Side-chain replacements in a nanobody against DsrH

The target was the DsrH protein from Bermanella: MSHSNNLHLVQRSPFTHSSLKDCLNVASENDSILLMQDGVFALQQSLNPKQAIYAIKADCLARGLDTNLQNVQYLSMDEMVTLCSQHKQSISWF

The starting nanobody, numbered sequentially along its chain, was: DVQLQASGGGSVQAGGSLRLSCVASQNPDDIGQMGWYRQVPGSQRERVALILFDKPFIAGSVEGRFTISRDNAKNSIYLQMNNLKPEDSAVYYCRAGRGSYYWGQGTQVTVSS

This is the structural model for those sequences.
Amino acid sequence: MSHSNNLHLVQRSPFTHSSLKDCLNVASENDSILLMQDGVFALQQSLNPKQAIYAIKADCLARGLDTNLQNVQYLSMDEMVTLCSQHKQSISWF
Amino acid sequence: DVQLQASGGGSVQAGGSLRLSCVASQNPDDIGQMGWYRQVPGSQRERVALILFDKPFIAGSVEGRFTISRDNAKNSIYLQMNNLKPEDSAVYYCRAGRGSYYWGQGTQVTVSS
């Protein structure tokens, strides 16, 4: 998996589902992780994976979450489309 | 680690223009993303522009007035600010990274009416 370039879309809270944990078990270090919907609740815990971390800004705002964390790139939906286009494939984690 | 040096701030009258520069210590292709943020006292930093891979994105509040560009040969990004308004007055910061993110020091922009 050392040459993988996948984008992982994590849509469920790590406090209620294993989606993020399962994702991190299979993601290569060149993969990226996009937190969206309830997946953005992952930002309430210490999250230091090797992969780049993105989060949908609107989903964070709707849940009252900080949108200024230094280790996260917050995105609009238009920016998400560009992010998806720059990866080999997108993998959804419900 | 990435070192960022921002410059180009100053005072200008409303309707004027400024160009901010940010020089990175590493080739931007290795960094992933670069962007410009601004902050007024008492508020959180607001992103005004982002280059995500090779595509520029401009915040709606400054769309049509600000442009972001990159010169990979100089490890630099620029923010061209046209038709400046007093509400654009802020400290401007560049930011870059992937996985870990780095900030330049701020450069003050002051727009007088």

Nothing was measured experimentally; all structures and binding effects are computational predictions.

The first mutant had aspartate in place of the binder's Tyr101, in CDR3. Predicted affinity declined from the baseline, the best design so far. Tyr101 had rested against the target's Gln70 and Asn71, and the mutant had no reliable pose. A short carboxylate probably could not replace the ring's broad surface.

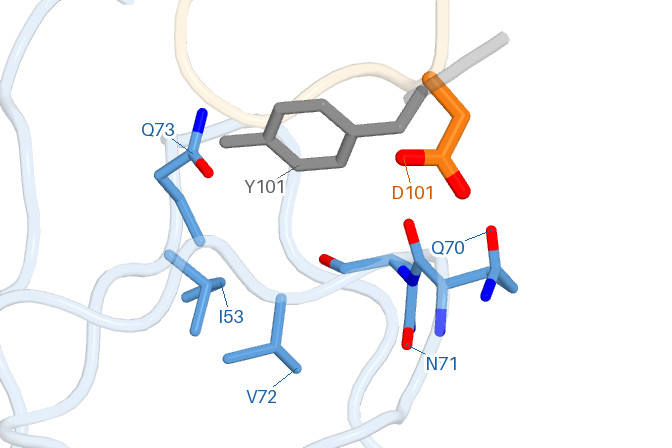
Aspartate in place of Tyr101 near target Gln70 and Asn71, with the old side chain gray, the new one orange and target residues blue. Each close-up shows one of several predicted models, with close polar atoms joined by dashes; the text goes by what most predictions agree on, which may be fewer bonds.

Next came isoleucine in place of Leu50, in CDR2, and modelled binding was far weaker than the baseline's. Leu50 had touched the target's Gln73, but the mutant could not be placed with confidence. Isoleucine branches closer to the backbone, which may have fitted poorly here.

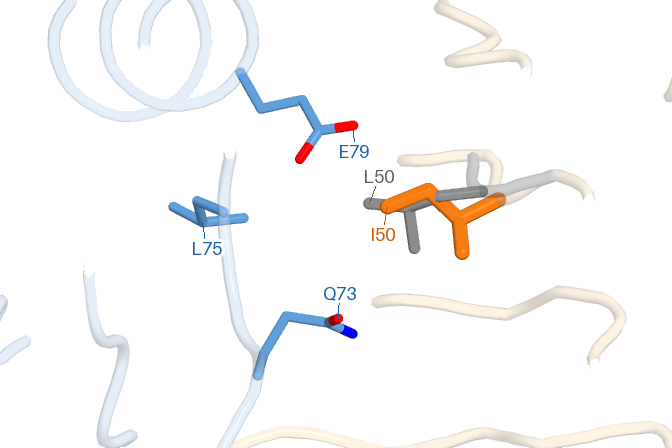
Isoleucine in place of Leu50, overlaid on the baseline pose, near target Gln73, Leu75 and Glu79.

With glycine in place of Leu52, arginine in place of Phe53 and phenylalanine in place of Tyr101, predicted binding went down sharply. Leu52 and Phe53, both in CDR2, had covered a target helix at Glu79, Thr82, Leu83 and Gln86. No dependable pose remained. Lost hydrophobic cover was a plausible cause, though the replacements were not separated.

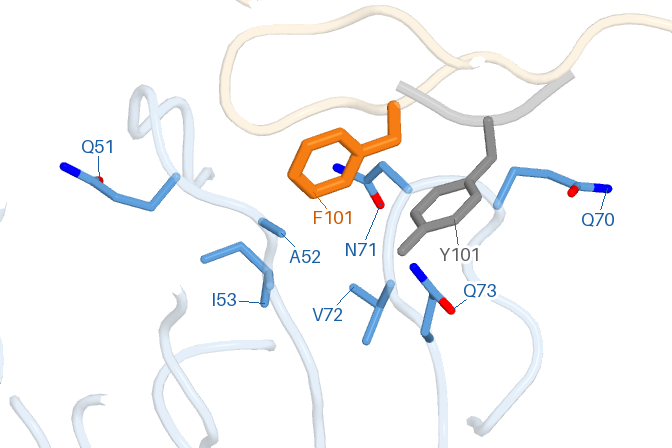
Phenylalanine in place of Tyr101 near target Gln70 and Asn71.

When the binder carried phenylalanine in place of Leu52, lysine in place of Arg98 and asparagine in place of Gly99, its computed affinity fell steeply. In CDR3, Arg98 had hydrogen-bonded to the target's Ser32 and Asn30 backbone, while Gly99 had only grazed the target. The pose became uncertain, so crowding at 52 could not be distinguished from disruption of CDR3.

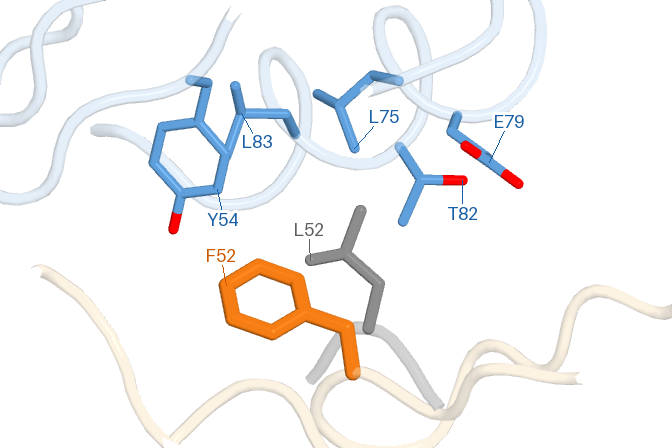
Phenylalanine in place of Leu52, overlaid on the baseline pose, near target Leu75, Glu79 and Thr82.

A mutant with tyrosine in place of Gln33, proline in place of Leu50 and methionine in place of Phe53 sank far below the baseline in predicted affinity. Gln33, in CDR1, had hydrogen-bonded to the target's Tyr54 and Gln73. No trustworthy pose emerged. Added bulk at 33, proline's backbone constraint or the missing ring at 53 could each have contributed.

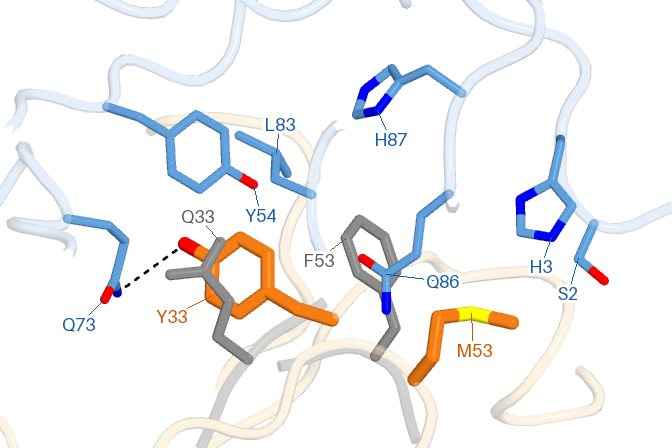
Methionine in place of Phe53 and tyrosine in place of Gln33, with target Tyr54, Gln73, Leu83 and Gln86.

For leucine in place of Ile31, in CDR1, the prediction was a decline from the baseline. Ile31 had made no lasting contact with the target and the mutant's pose was unresolved, so contacts did not explain the loss.

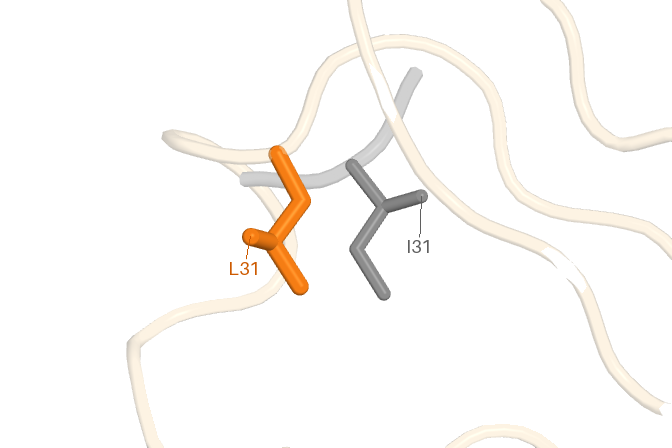
Leucine in place of Ile31, with no target residue close enough to draw.

The mutant with asparagine in place of Gln33 was modelled to bind far more strongly than the baseline. One methylene shorter, Asn33 kept the hydrogen bond to the target's Tyr54 but gave up the bond to Gln73 and the packing against both. The target's Gln73 also exchanged the binder's Arg47 for Arg95 as a hydrogen-bond partner, and the binder's Leu52 reached target Leu75. The smaller side chain may have let its neighbours settle better. This mutant became the baseline.

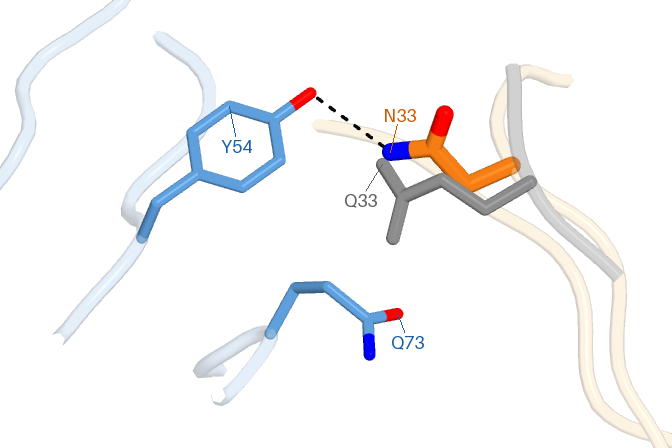
Asparagine in place of Gln33 near target Tyr54 and Gln73.

On this background, aspartate in place of Tyr101 sent predicted binding down sharply. The ring had been lying against the target's Asn71, and again no reliable pose was found without it.

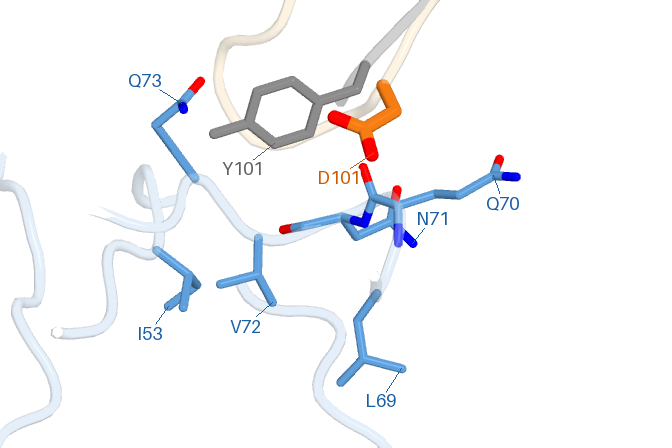
Aspartate in place of Tyr101, overlaid on the baseline pose, near target Gln70 and Asn71.

When the binder carried glutamate in place of Gly32, tyrosine in place of Phe57 and aspartate in place of Tyr101, its expected affinity fell. Glu32, in CDR1, gained a hydrogen bond to the target's Tyr54. In CDR2, Phe57 had packed against target Glu79 and Thr82, whereas Tyr57 hydrogen-bonded to Thr82 and the Asp78 backbone. Asp101 hardly reached the target, however, and the binder's Gln44, Leu50 and Leu52 each lost a contact. The extra hydrogen bonds apparently did not compensate.

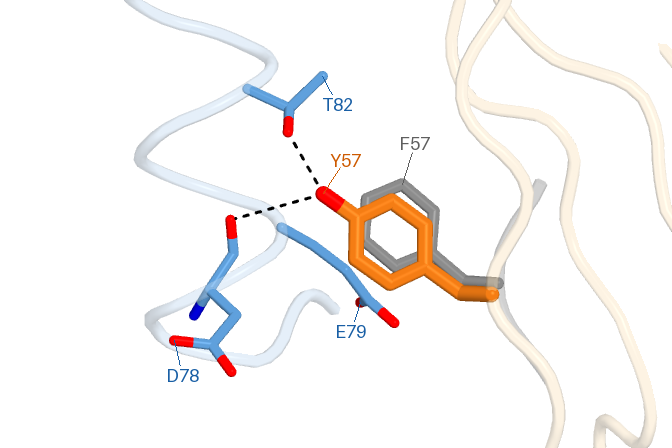
Tyrosine in place of Phe57 near target Asp78, Glu79 and Thr82.

With serine in place of Asn33, phenylalanine in place of Leu50 and threonine in place of Gly99, predicted affinity rose above the baseline. Ser33 hydrogen-bonded to the target's Gln73 instead of Tyr54. Phe50 spread across target Gln73, Leu75 and Glu79, where leucine had reached only Gln73, and Thr99 packed against target Gln51 and Ala52. The binder's Tyr101 gained backbone hydrogen bonds to target Gln70 and Asn71, although Gln44, Leu52 and Arg98 lost some packing. Fuller coverage plausibly helped, but no single replacement could be credited. All three entered the baseline.

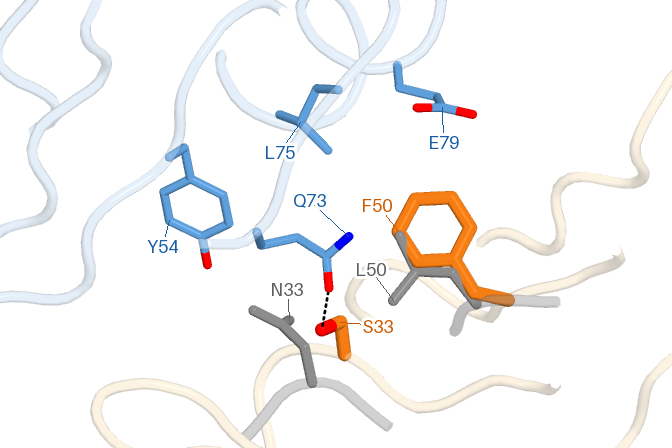
Phenylalanine in place of Leu50 and serine in place of Asn33, near target Tyr54, Gln73, Leu75 and Glu79.

For threonine in place of Lys55, tyrosine in place of Phe57 and aspartate in place of Tyr101, the prediction was a large decline. Lys55, in CDR2, and Phe57 had both leaned on the target's Thr82, and the mutant had no settled pose. Aspartate at 101 had already been unfavourable alone, so it probably contributed.

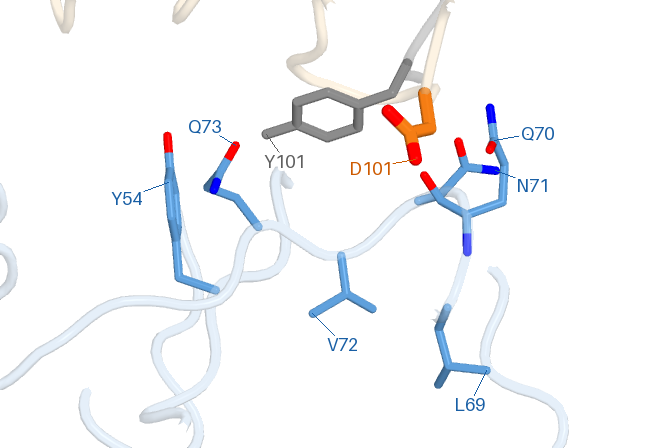
Aspartate in place of Tyr101, overlaid on the baseline pose, near target Gln70, Asn71 and Val72.

The mutant with proline in place of Lys55 was computed to bind far more weakly than the baseline, and it could not be positioned reliably. Proline may have bent CDR2 as well as removing the long chain that lay against the target's Thr82.

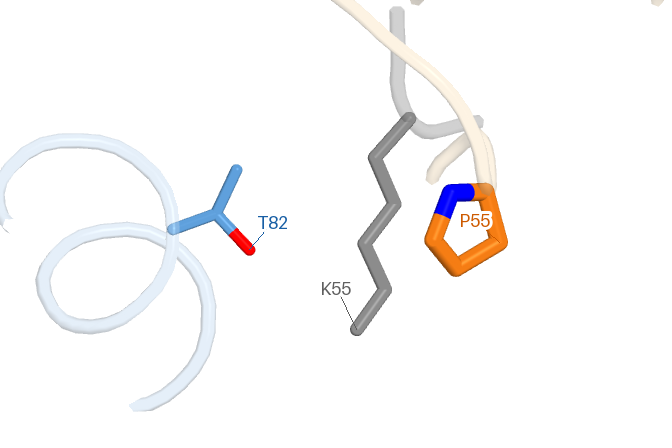
Proline in place of Lys55, overlaid on the baseline pose, near target Thr82.

With asparagine in place of Ser100, in CDR3, predicted binding stayed about level. Both residues merely brushed the target's Asn71, which suggested that little depended on this side chain. Serine was retained.

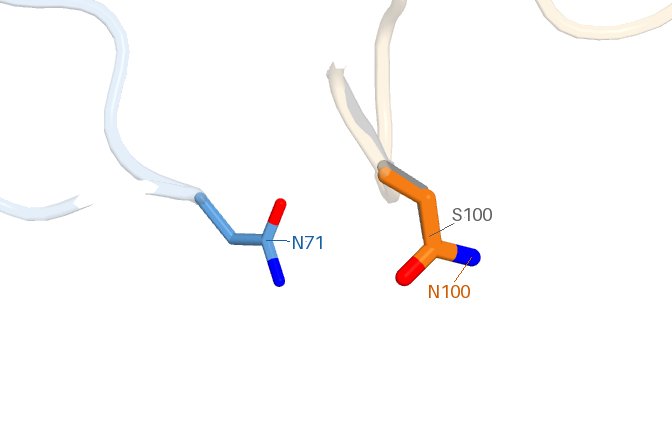
Asparagine in place of Ser100 near target Asn71.

When the binder carried tyrosine in place of Phe57, valine in place of Gly97 and asparagine in place of Ser100, its modelled affinity fell steeply. Tyr57 traded packing on the target's Thr82 for a hydrogen bond, Val97 grazed target Gln73, and Asn100 had no steady contact. Despite new packing by Phe53 and Trp103, the binder lost CDR3 contacts with target Gln51, Gln70 and Gln73. Since Asn100 alone had been neutral, suspicion fell on the other two replacements.

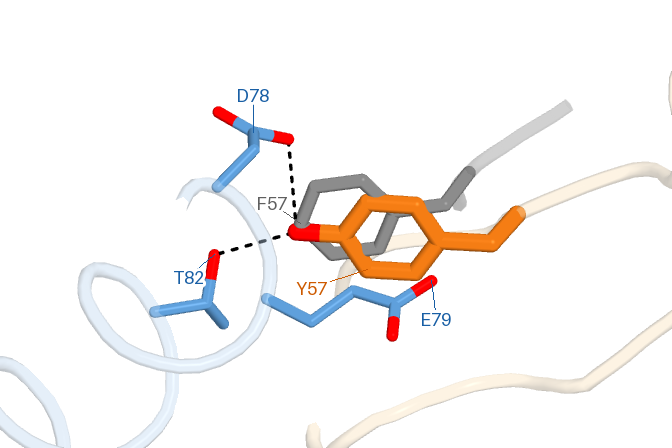
Tyrosine in place of Phe57 beside target Asp78, Glu79 and Thr82.

With only valine in place of Gly97, predicted affinity sank far below the baseline. Gly97 had no regular target contact and the mutant lacked a credible pose, so contacts offered no explanation. CDR3 may have needed glycine's flexibility or small size.

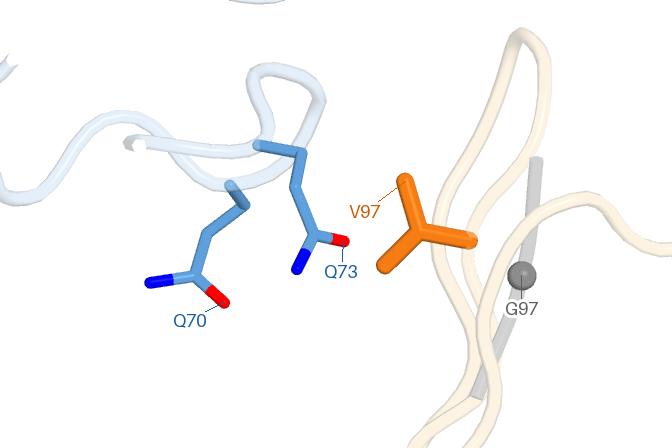
Valine in place of Gly97 near target Gln70 and Gln73.

For tyrosine in place of Phe57 alone, the prediction was also a large decline. Phenylalanine had packed against the target's Glu79 and Thr82, and one added hydroxyl left the pose uncertain. Even where Tyr57 had formed hydrogen bonds in earlier mutants, they may not have repaid the cost of accommodating that polar group.

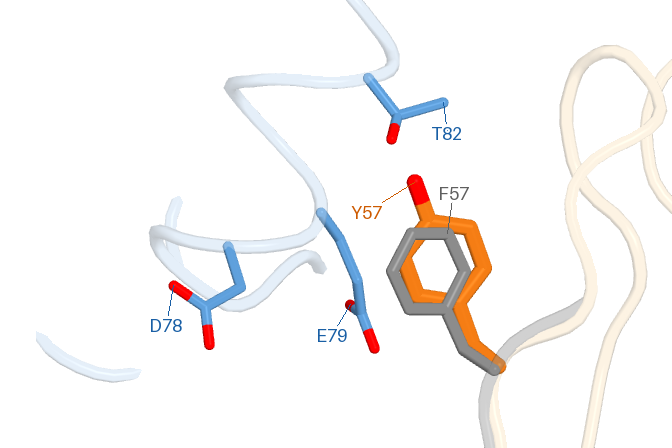
Tyrosine in place of Phe57, overlaid on the baseline pose, near target Asp78, Glu79 and Thr82.

The mutant with tyrosine in place of Asp54, histidine in place of Phe57 and methionine in place of Thr99 had far weaker predicted binding than the baseline. Asp54, in CDR2, had scarcely met the target's Met1, whereas Phe57 and Thr99 had both supplied packing. A more polar ring at 57 may again have hurt, but without a dependable pose or separate replacements the cause remained open.

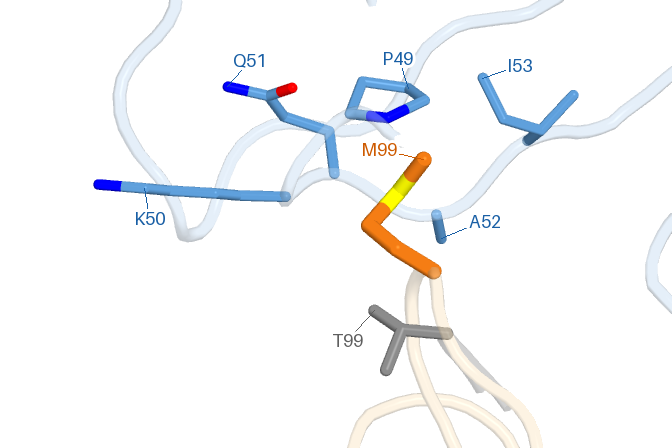
Methionine in place of Thr99 near target Gln51 and Ala52.

With leucine in place of Phe50, arginine in place of Thr99 and asparagine in place of Tyr101, computed binding went down sharply. Leu50 kept the target's Glu79 but lost Gln73 and Leu75. Arg99 still packed against target Gln51 and Ala52, and Asn101 still touched Asn71 and hydrogen-bonded to the Gln70 backbone. The binder's Arg95 lost its bonds to the target backbone at Gln70 and Val72. Together these losses seemed to outweigh some new packing elsewhere.

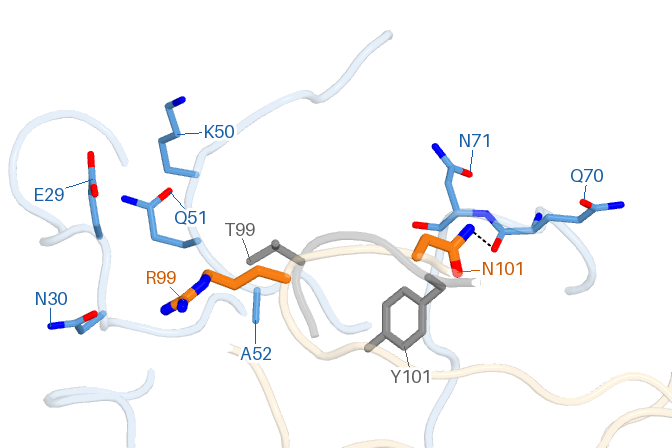
Arginine in place of Thr99 and asparagine in place of Tyr101, near target Gln51, Ala52, Gln70 and Asn71.

The best design overall therefore carried Ser33, Phe50 and Thr99. It had a confidently modelled interface and far better predicted binding than the start: DVQLQASGGGSVQAGGSLRLSCVASQNPDDIGSMGWYRQVPGSQRERVAFILFDKPFIAGSVEGRFTISRDNAKNSIYLQMNNLKPEDSAVYYCRAGRTSYYWGQGTQVTVSS

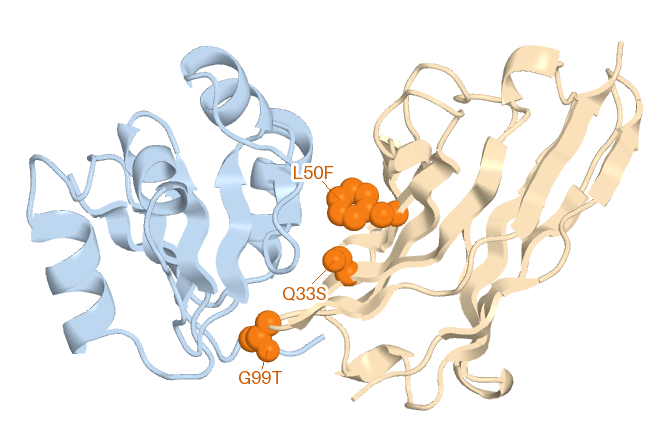
The whole final complex, with the target pale blue, the binder pale orange and side chains differing from the start as orange spheres.

Against this target, the predictions favoured a binder that covered the helix from Glu79 to Gln86 and the neighbouring Leu75 with largely nonpolar surface, supplied by Phe50, Leu52, Phe53, Phe57 and the chain of Lys55. Near the target's Tyr54 and Gln73, they favoured a short polar side chain at 33. The support for Ser33, Phe50 and Thr99 was joint, whereas the advantage of asparagine over glutamine at 33 was isolated.

The favoured design also used Arg47 for a salt bridge to target Glu79, and Arg95 to hydrogen-bond to target Gln73 and the Gln70 and Val72 backbone, though neither arginine was varied. Tyr101 lay against target Asn71, and Thr99 against Gln51 and Ala52. The predictions argued against aspartate at 101, tyrosine at 57, isoleucine at 50 and proline at 55. They also favoured keeping Ile31 and Gly97, although neither made steady contact with the target.